# Substitutions in a minibinder directed at an EthD domain-containing protein

The target was an EthD domain-containing protein from Pseudomonadota, with the sequence: MPVSLQVAYPTRDDTTFDYDYYLTTHMGLVAEHMGPHIQNTVVTKGLAGGPDTPPPFHAIATIVFADQNAMNAAMKASGPVVSDIPNFYNSAPQMLIGEVVG

The starting design was a 64-residue minibinder, with the sequence: SPAERLQNEIEIAIFFLSFLILYGESKFRKNPGMAGYAPERRENLRAIREQRRRVRRLLRRRAQ

The two are predicted to dock like this:
Amino acid sequence: MPVSLQVAYPTRDDTTFDYDYYLTTHMGLVAEHMGPHIQNTVVTKGLAGGPDTPPPFHAIATIVFADQNAMNAAMKASGPVVSDIPNFYNSAPQMLIGEVVG
Amino acid sequence: SPAERLQNEIEIAIFFLSFLILYGESKFRKNPGMAGYAPERRENLRAIREQRRRVRRLLRRRAQ
């Protein structure tokens, strides 16, 4: 059963998000360290949270794994990826681990 | 199976504990002079303690 790790970067007061660094350097680390285990990745830049509403997240990454074993292996290898987060985002991300049901 | 679900829950809980530790070390080591740093660091340490307790409770359940 495919499983997922979603990482969301909330837009809070005083938060900044470096999209160029994220899409180049950080995604390079993801590919290097977690890539062997990843089935699919979708990264979304926040545009809006509704009419006249700023996006509630700067970005959301969804990483899909073929099964629990693949996700566990990727998570064990994710140290360099996690340690890089402060280089592009100045607050704490939110995470969801889930099953792909659609 | 119930045993597989418990094992998956344990592995996920350990991942979140590791994340809190690595994130905190990276963020607070690199930015020790940042304004507001001490309250954010304190919240991170509290989250680590809470997550460690959750991991231990899950491990006790598996041993039963």

The binder's first helix lay across a site built from helices, strands and a loop of the target. Target residues M75, V82, P93, M95 and I97 formed a nonpolar centre, flanked by Q68 and N72 at one end and by S83, P86 and the loop residues N90 to A92 at the other.

All structures and outcomes were computed rather than measured, with each effect judged by comparing predicted interfaces. Every mutant was made from the running best, initially the starting design, and compared with it.

## S26->L

Binder S26 rested against target S83 and P86 and was hydrogen-bonded to both the backbone and side chain of S83. Should S26->L be adopted, the prediction ran, the target would be held more weakly. The mutant could not be placed reliably on the target, perhaps because leucine needed more room than serine. S26 was kept.

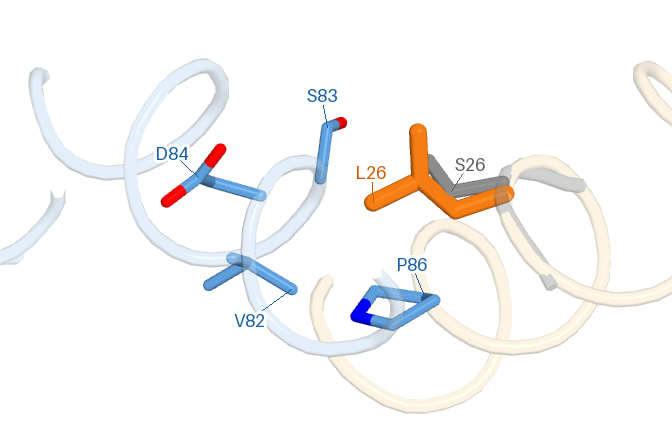
S26->L laid onto the earlier design's pose near target S83 and P86, with the old side chain gray, the new one orange and target residues blue. Throughout, dashed lines are the polar contacts of just the one model drawn; the discussion ignores those that don't recur across predictions.

## F19->E

The ring of binder F19 sat against target V82, P93 and M95. Weaker binding to the target was computed for F19->E. No dependable pose emerged, but a carboxylate would probably be costly to bury among nonpolar side chains that cannot replace its bonds to water.

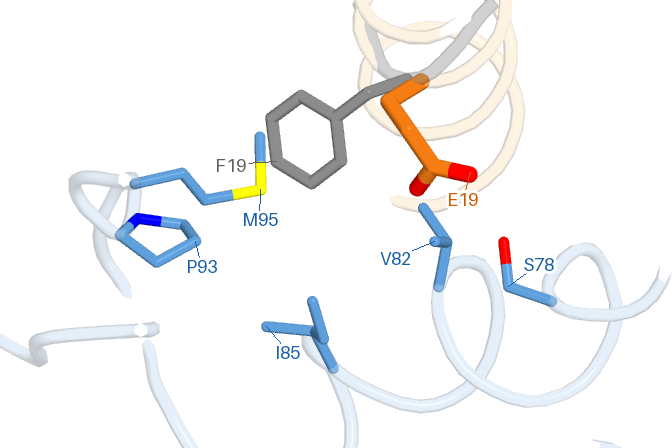
F19->E laid onto the earlier design's pose, with target V82, I85, P93 and M95.

## F19->Y

This substitution added a hydroxyl to the binder ring that met target V82, P93 and M95. Against the running best, F19->Y was predicted to bind more weakly. Its placement was uncertain. The patch may have offered neither space nor a partner for the hydroxyl, so aromatic character alone seemed insufficient.

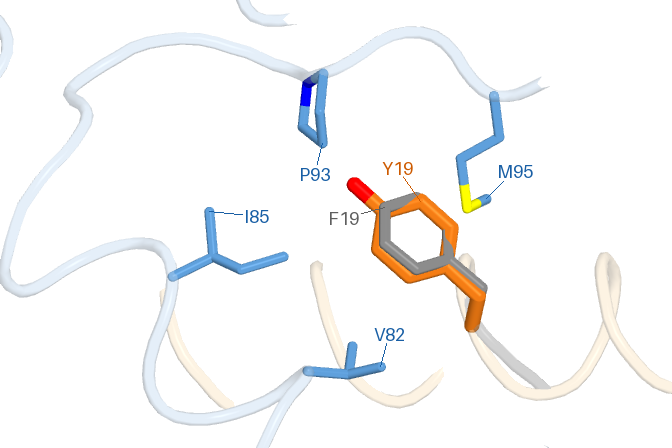
F19->Y superimposed on the earlier design's pose, among target V82, I85, P93 and M95.

## S26->A

Alanine removed the hydroxyl of binder S26, which had hydrogen-bonded to target S83 and lain beside P86. If the binder underwent S26->A, its complex with the target was predicted to form far more readily. A26 still nestled against S83 and P86, now without hydrogen bonds. A methyl group probably suited this close approach, whereas serine's bonds may not have repaid the cost of stripping water from its hydroxyl. The mutant became the running best.

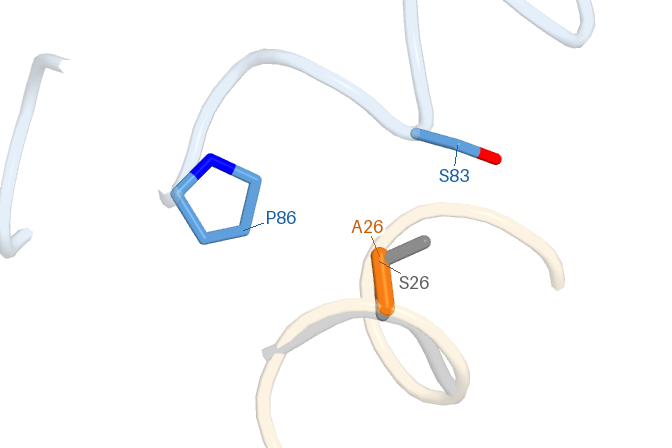
S26->A beside target S83 and P86.

## A26->I

Binder A26, in contact with target S83 and P86, was replaced by the larger, branched isoleucine. Should A26->I be adopted, the target was expected to be held far more weakly. No trustworthy arrangement was found for the complex. As with leucine, the added bulk may have kept the helix from settling against the target.

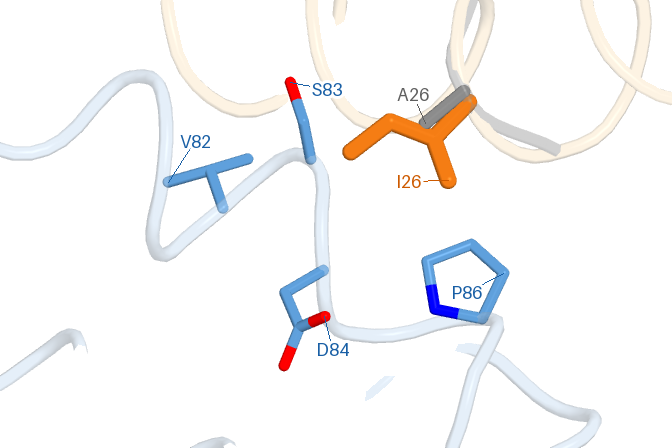
A26->I laid onto the earlier design's pose, near target V82, S83, D84 and P86.

## A26->R

Arginine put a long, flexible, charged side chain where binder A26 met target S83 and P86. Far weaker binding was computed for A26->R. The pose was too uncertain to assign contacts, but flexibility apparently did not compensate for size, and the charge may have added a burial cost.

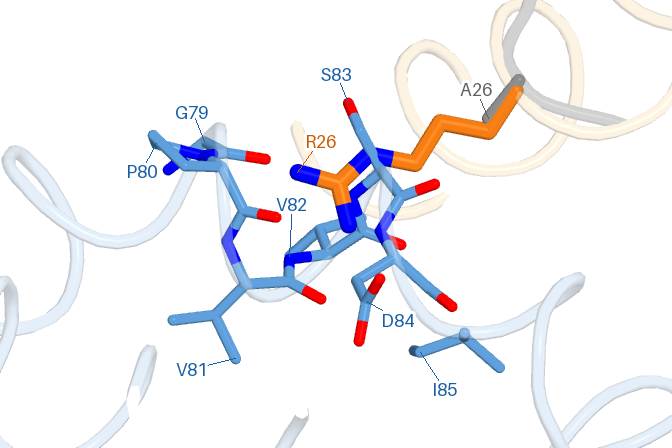
A26->R superimposed on the earlier design's pose, along target residues G79 to I85.

## F15->V

In the running best, binder F15 lay against target M75, M95 and I97. Compared with that design, F15->V was about equivalent in predicted binding. V15 retained M75 and I97 but lost M95, while target Q68 gained hydrogen bonds involving binder N8 and E11 and a contact with I12. These gains may have offset the loss of the ring, or the ring may have contributed little. The substitution was not carried forward.

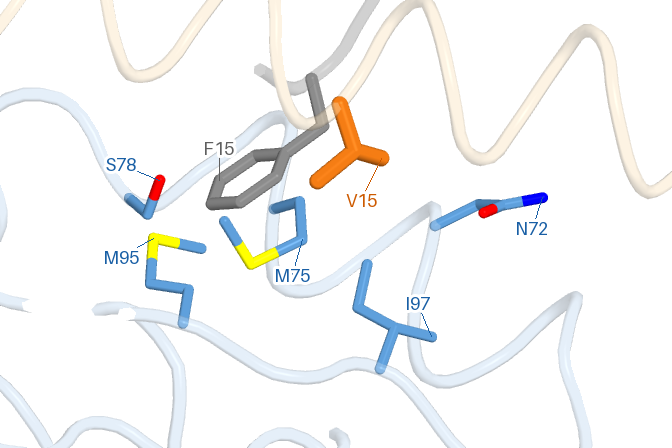
F15->V with target N72, M75, M95 and I97.

## F19->V

With A26 in place, binder F19 touched target I85 as well as V82, P93 and M95. If the binder underwent F19->V, the complex was expected to form less readily. V19 reached only V82 and M95, although binder F15 picked up target L5. Valine preserved the nonpolar chemistry but was probably too short to span the patch.

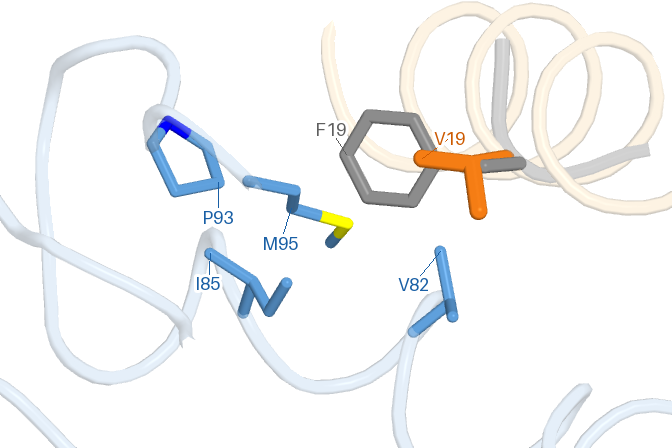
F19->V among target V82, I85, P93 and M95.

## K27->L

Binder K27 leaned on target P86 and donated a hydrogen bond to the backbone of N90. Should K27->L be adopted, a far weaker hold on the target was predicted. L27 only grazed P86, while binder K30 gained contact with P86 and a hydrogen bond to target N87. These evidently did not replace lysine at position 27, whose long chain and terminal amine probably tethered the helix to the loop.

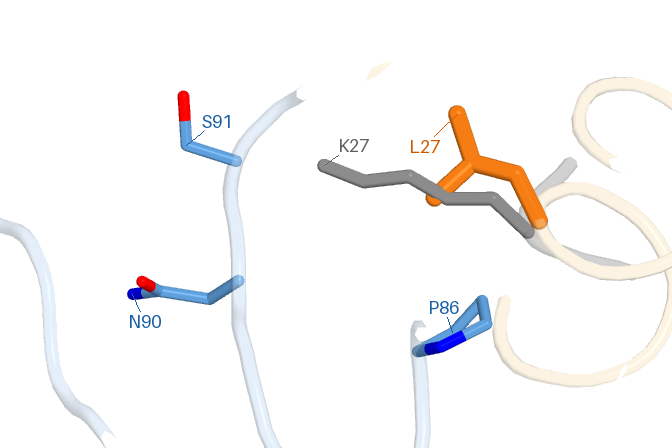
K27->L near target P86, N90 and S91.

## Y23->Q

Binder Y23 covered target I85, P86 and A92 and formed a hydrogen bond to the backbone of S91. For Y23->Q, the computed binding was far weaker. Q23 kept only I85. Elsewhere, binder L22 gained target G79, but F15 lost target I97 and F19 lost I85. Tyrosine's rigid ring probably both filled the surface and positioned its hydroxyl, a combination that glutamine could not reproduce.

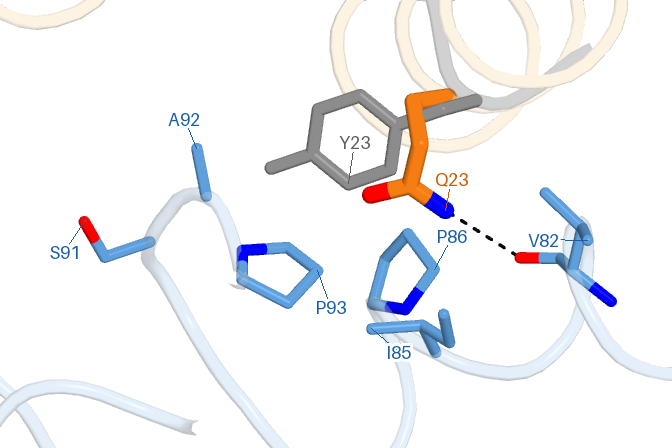
Y23->Q with target I85, P86, S91 and A92.

## A26->V

Valine added two methyl groups to binder A26 at its contact with target S83 and P86. Relative to the running best, A26->V was far weaker in predicted binding. Like the other enlargements here, it yielded no reliable pose, suggesting that even a modest branch next to the backbone exceeded the available space.

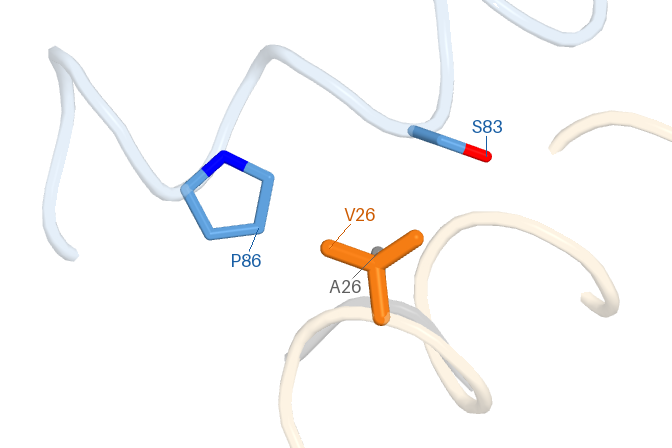
A26->V laid onto the earlier design's pose, beside target S83 and P86.

## F19->A

Alanine removed the binder ring that spanned target V82, I85, P93 and M95. If the binder underwent F19->A, the modelled complex would form far less readily. A19 made only marginal contact with V82, and binder F15 again gained target L5. The penalty exceeded that for valine, consistent with more of the nonpolar patch being left unfilled.

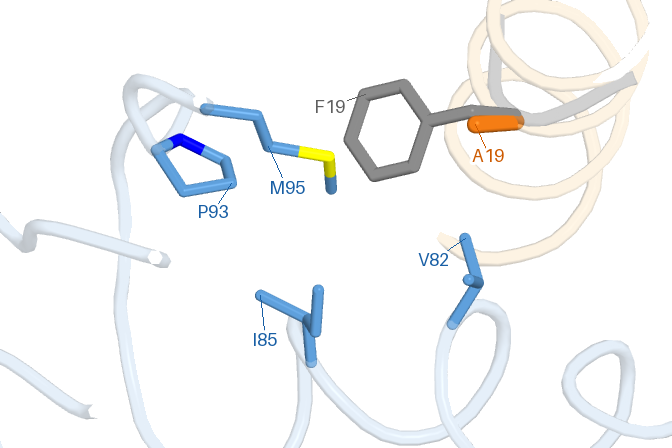
F19->A facing target V82, I85, P93 and M95.

## N8->R

Binder N8, early in the first helix, lay against target Q68. Should N8->R be adopted, the target was predicted to be held more weakly. R8 exchanged that contact for a salt bridge with target E99, while binder F15 gained target L5 and L22 gained V82. The contacts did not readily explain the result, although an exposed salt bridge often returns little for immobilizing a long side chain.

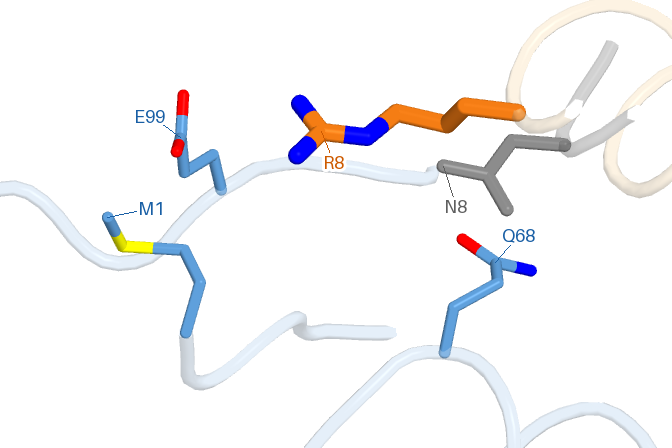
N8->R with target M1, Q68 and E99.

## L22->Y

Binder L22 only skimmed target G79, V82 and S83. Weaker binding was computed for L22->Y. The ring made fuller contact with G79 and V82, but binder K27 lost its hydrogen bond to the target N90 backbone. Accommodating tyrosine may have shifted the helix at a cost greater than the added packing returned.

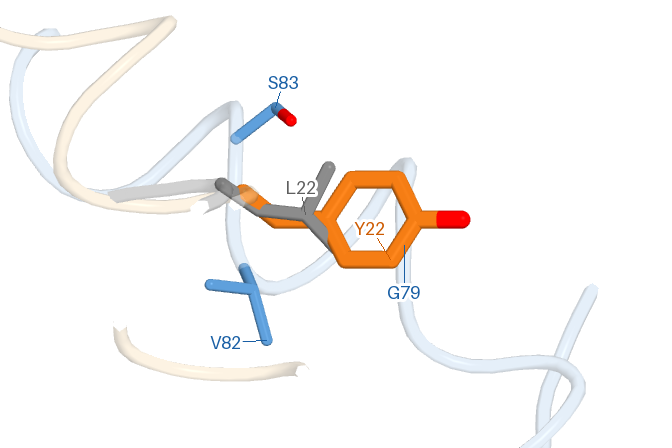
L22->Y against target G79, V82 and S83.

## L22->T

The smaller, polar threonine replaced binder L22 at its glancing contact with target G79, V82 and S83. Set against the running best, L22->T was predicted to bind about equally well. T22 settled against those same residues, and the bond from binder K27 to target N90 again disappeared. That loss alone was therefore unlikely to explain the tyrosine result, and size may have made the difference. L22 was retained.

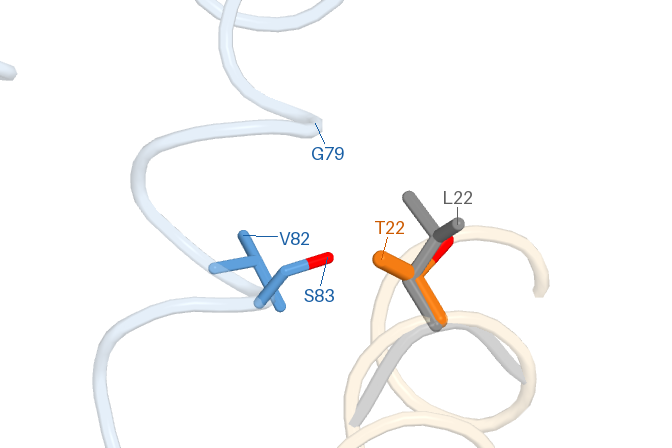
L22->T beside target G79, V82 and S83.

## I12->A

Binder I12 rested on I97, in a strand of the target. If the binder underwent I12->A, the complex was predicted to form less readily. A12 still touched I97, so the partner was unchanged, but a methyl group presumably buried less nonpolar surface than isoleucine had.

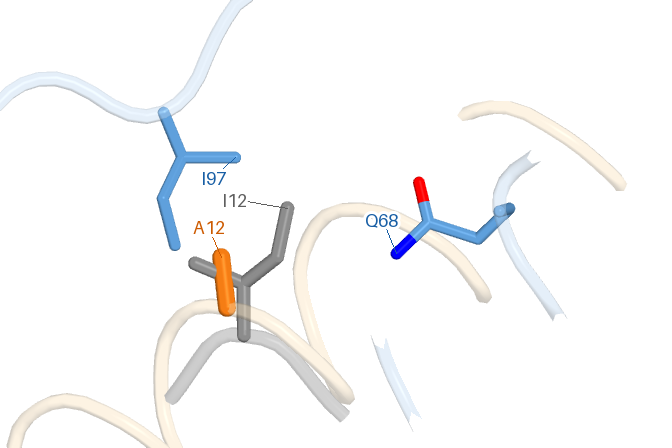
I12->A with target Q68 and I97.

## E40->H

E40, on the binder's second helix, made only slight contact with target A92. Should E40->H be adopted, the expected hold on the target was far weaker. H40 had no persistent target contact, and binder F15 lost target I97. These small changes did not explain so large an effect. Glutamate may have mattered indirectly, through its charge or by supporting the binder's fold.

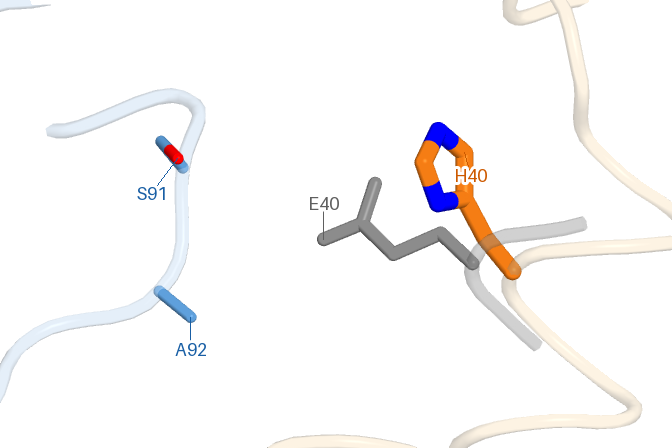
E40->H near target S91 and A92.

## F19->L

Leucine offered a sizeable aliphatic group where binder F19 met target V82, I85, P93 and M95. The computation for F19->L gave far weaker binding, and the mutant could not be positioned with confidence. Because the smaller valine had fared less badly, volume alone could not account for the series. The flat shape of phenylalanine probably mattered too.

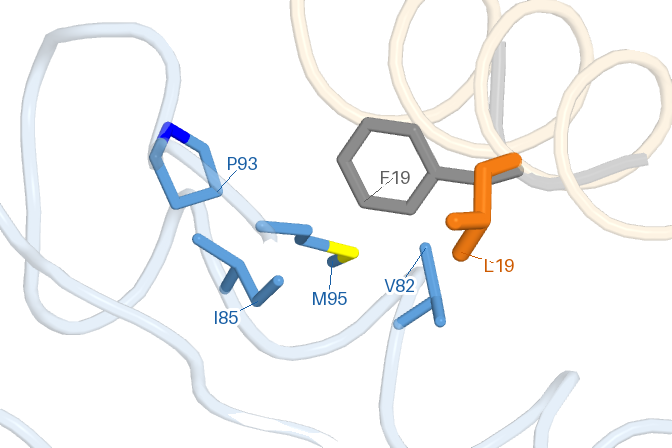
F19->L laid onto the earlier design's pose, among target V82, I85, P93 and M95.

## F15->H

Histidine placed a smaller, polar ring where binder F15 touched target M75, M95 and I97. Against the running best, F15->H was predicted to bind more strongly. H15 kept M75, gave up M95 and I97, and lay against target N72, forming a hydrogen bond to it. Binder I12 also gained target Q68, and L22 gained V82. Valine had suggested that the phenyl ring was dispensable, and histidine probably better matched this border between polar and nonpolar surface. The mutant became the running best.

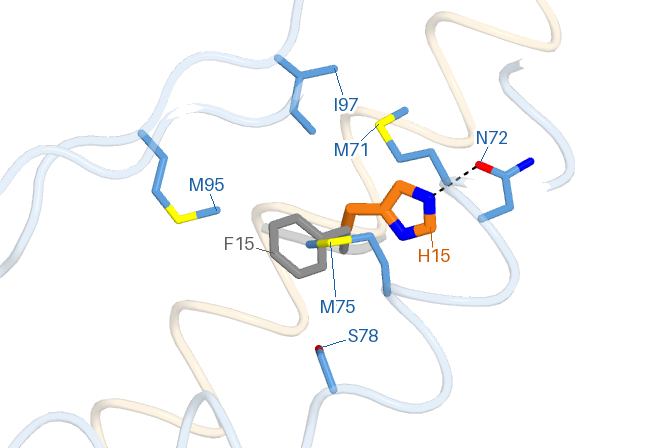
F15->H with target N72, M75, M95 and I97.

## The design carrying S26->A and F15->H

The best design overall carried S26->A and F15->H, and its predicted binding was far better than that of the start. Its interface was modelled with confidence, and its sequence was: SPAERLQNEIEIAIHFLSFLILYGEAKFRKNPGMAGYAPERRENLRAIREQRRRVRRLLRRRAQ

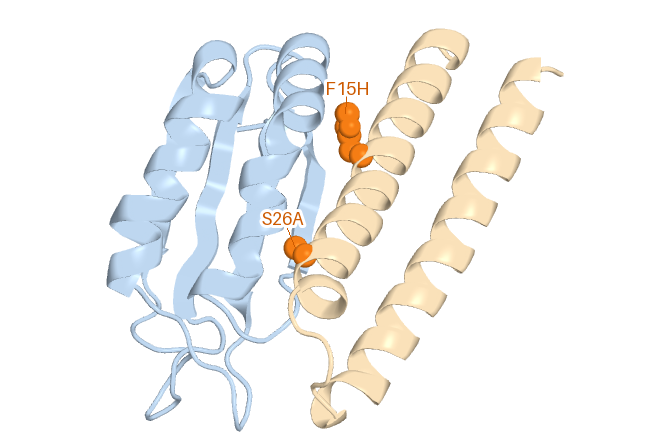
The whole final complex, with the target pale blue, the binder pale orange and the side chains changed by S26->A and F15->H as orange spheres.

## What the predictions favored

The predictions favored a helix whose interface was carried by binder F19, Y23 and K27. Position 19 called for a flat, nonpolar ring against target V82, I85, P93 and M95, and every alternative tried, whether charged, hydroxylated or aliphatic, fared worse. Position 23 favored tyrosine, which combined packing with a hydrogen bond to the target S91 backbone, and position 27 favored lysine, which could reach the backbone of N90. Binder position 26 needed to be very small against target S83 and P86, with alanine far preferable to serine and all the larger residues tried disfavored.

Earlier in the helix, binder position 15 did best with histidine, which bridged target N72 and M75, and position 12 preferred isoleucine to alanine over target I97. Binder F16 also covered target M95 and I97 but was never varied. Position 22 accepted leucine or threonine more readily than tyrosine, and at the margins the predictions argued against arginine at position 8 and histidine at position 40. Extra hydrogen bonds, salt bridges or contacts did not in themselves improve predicted binding, which appeared to depend on each side chain matching the size and polarity of the surface opposite it.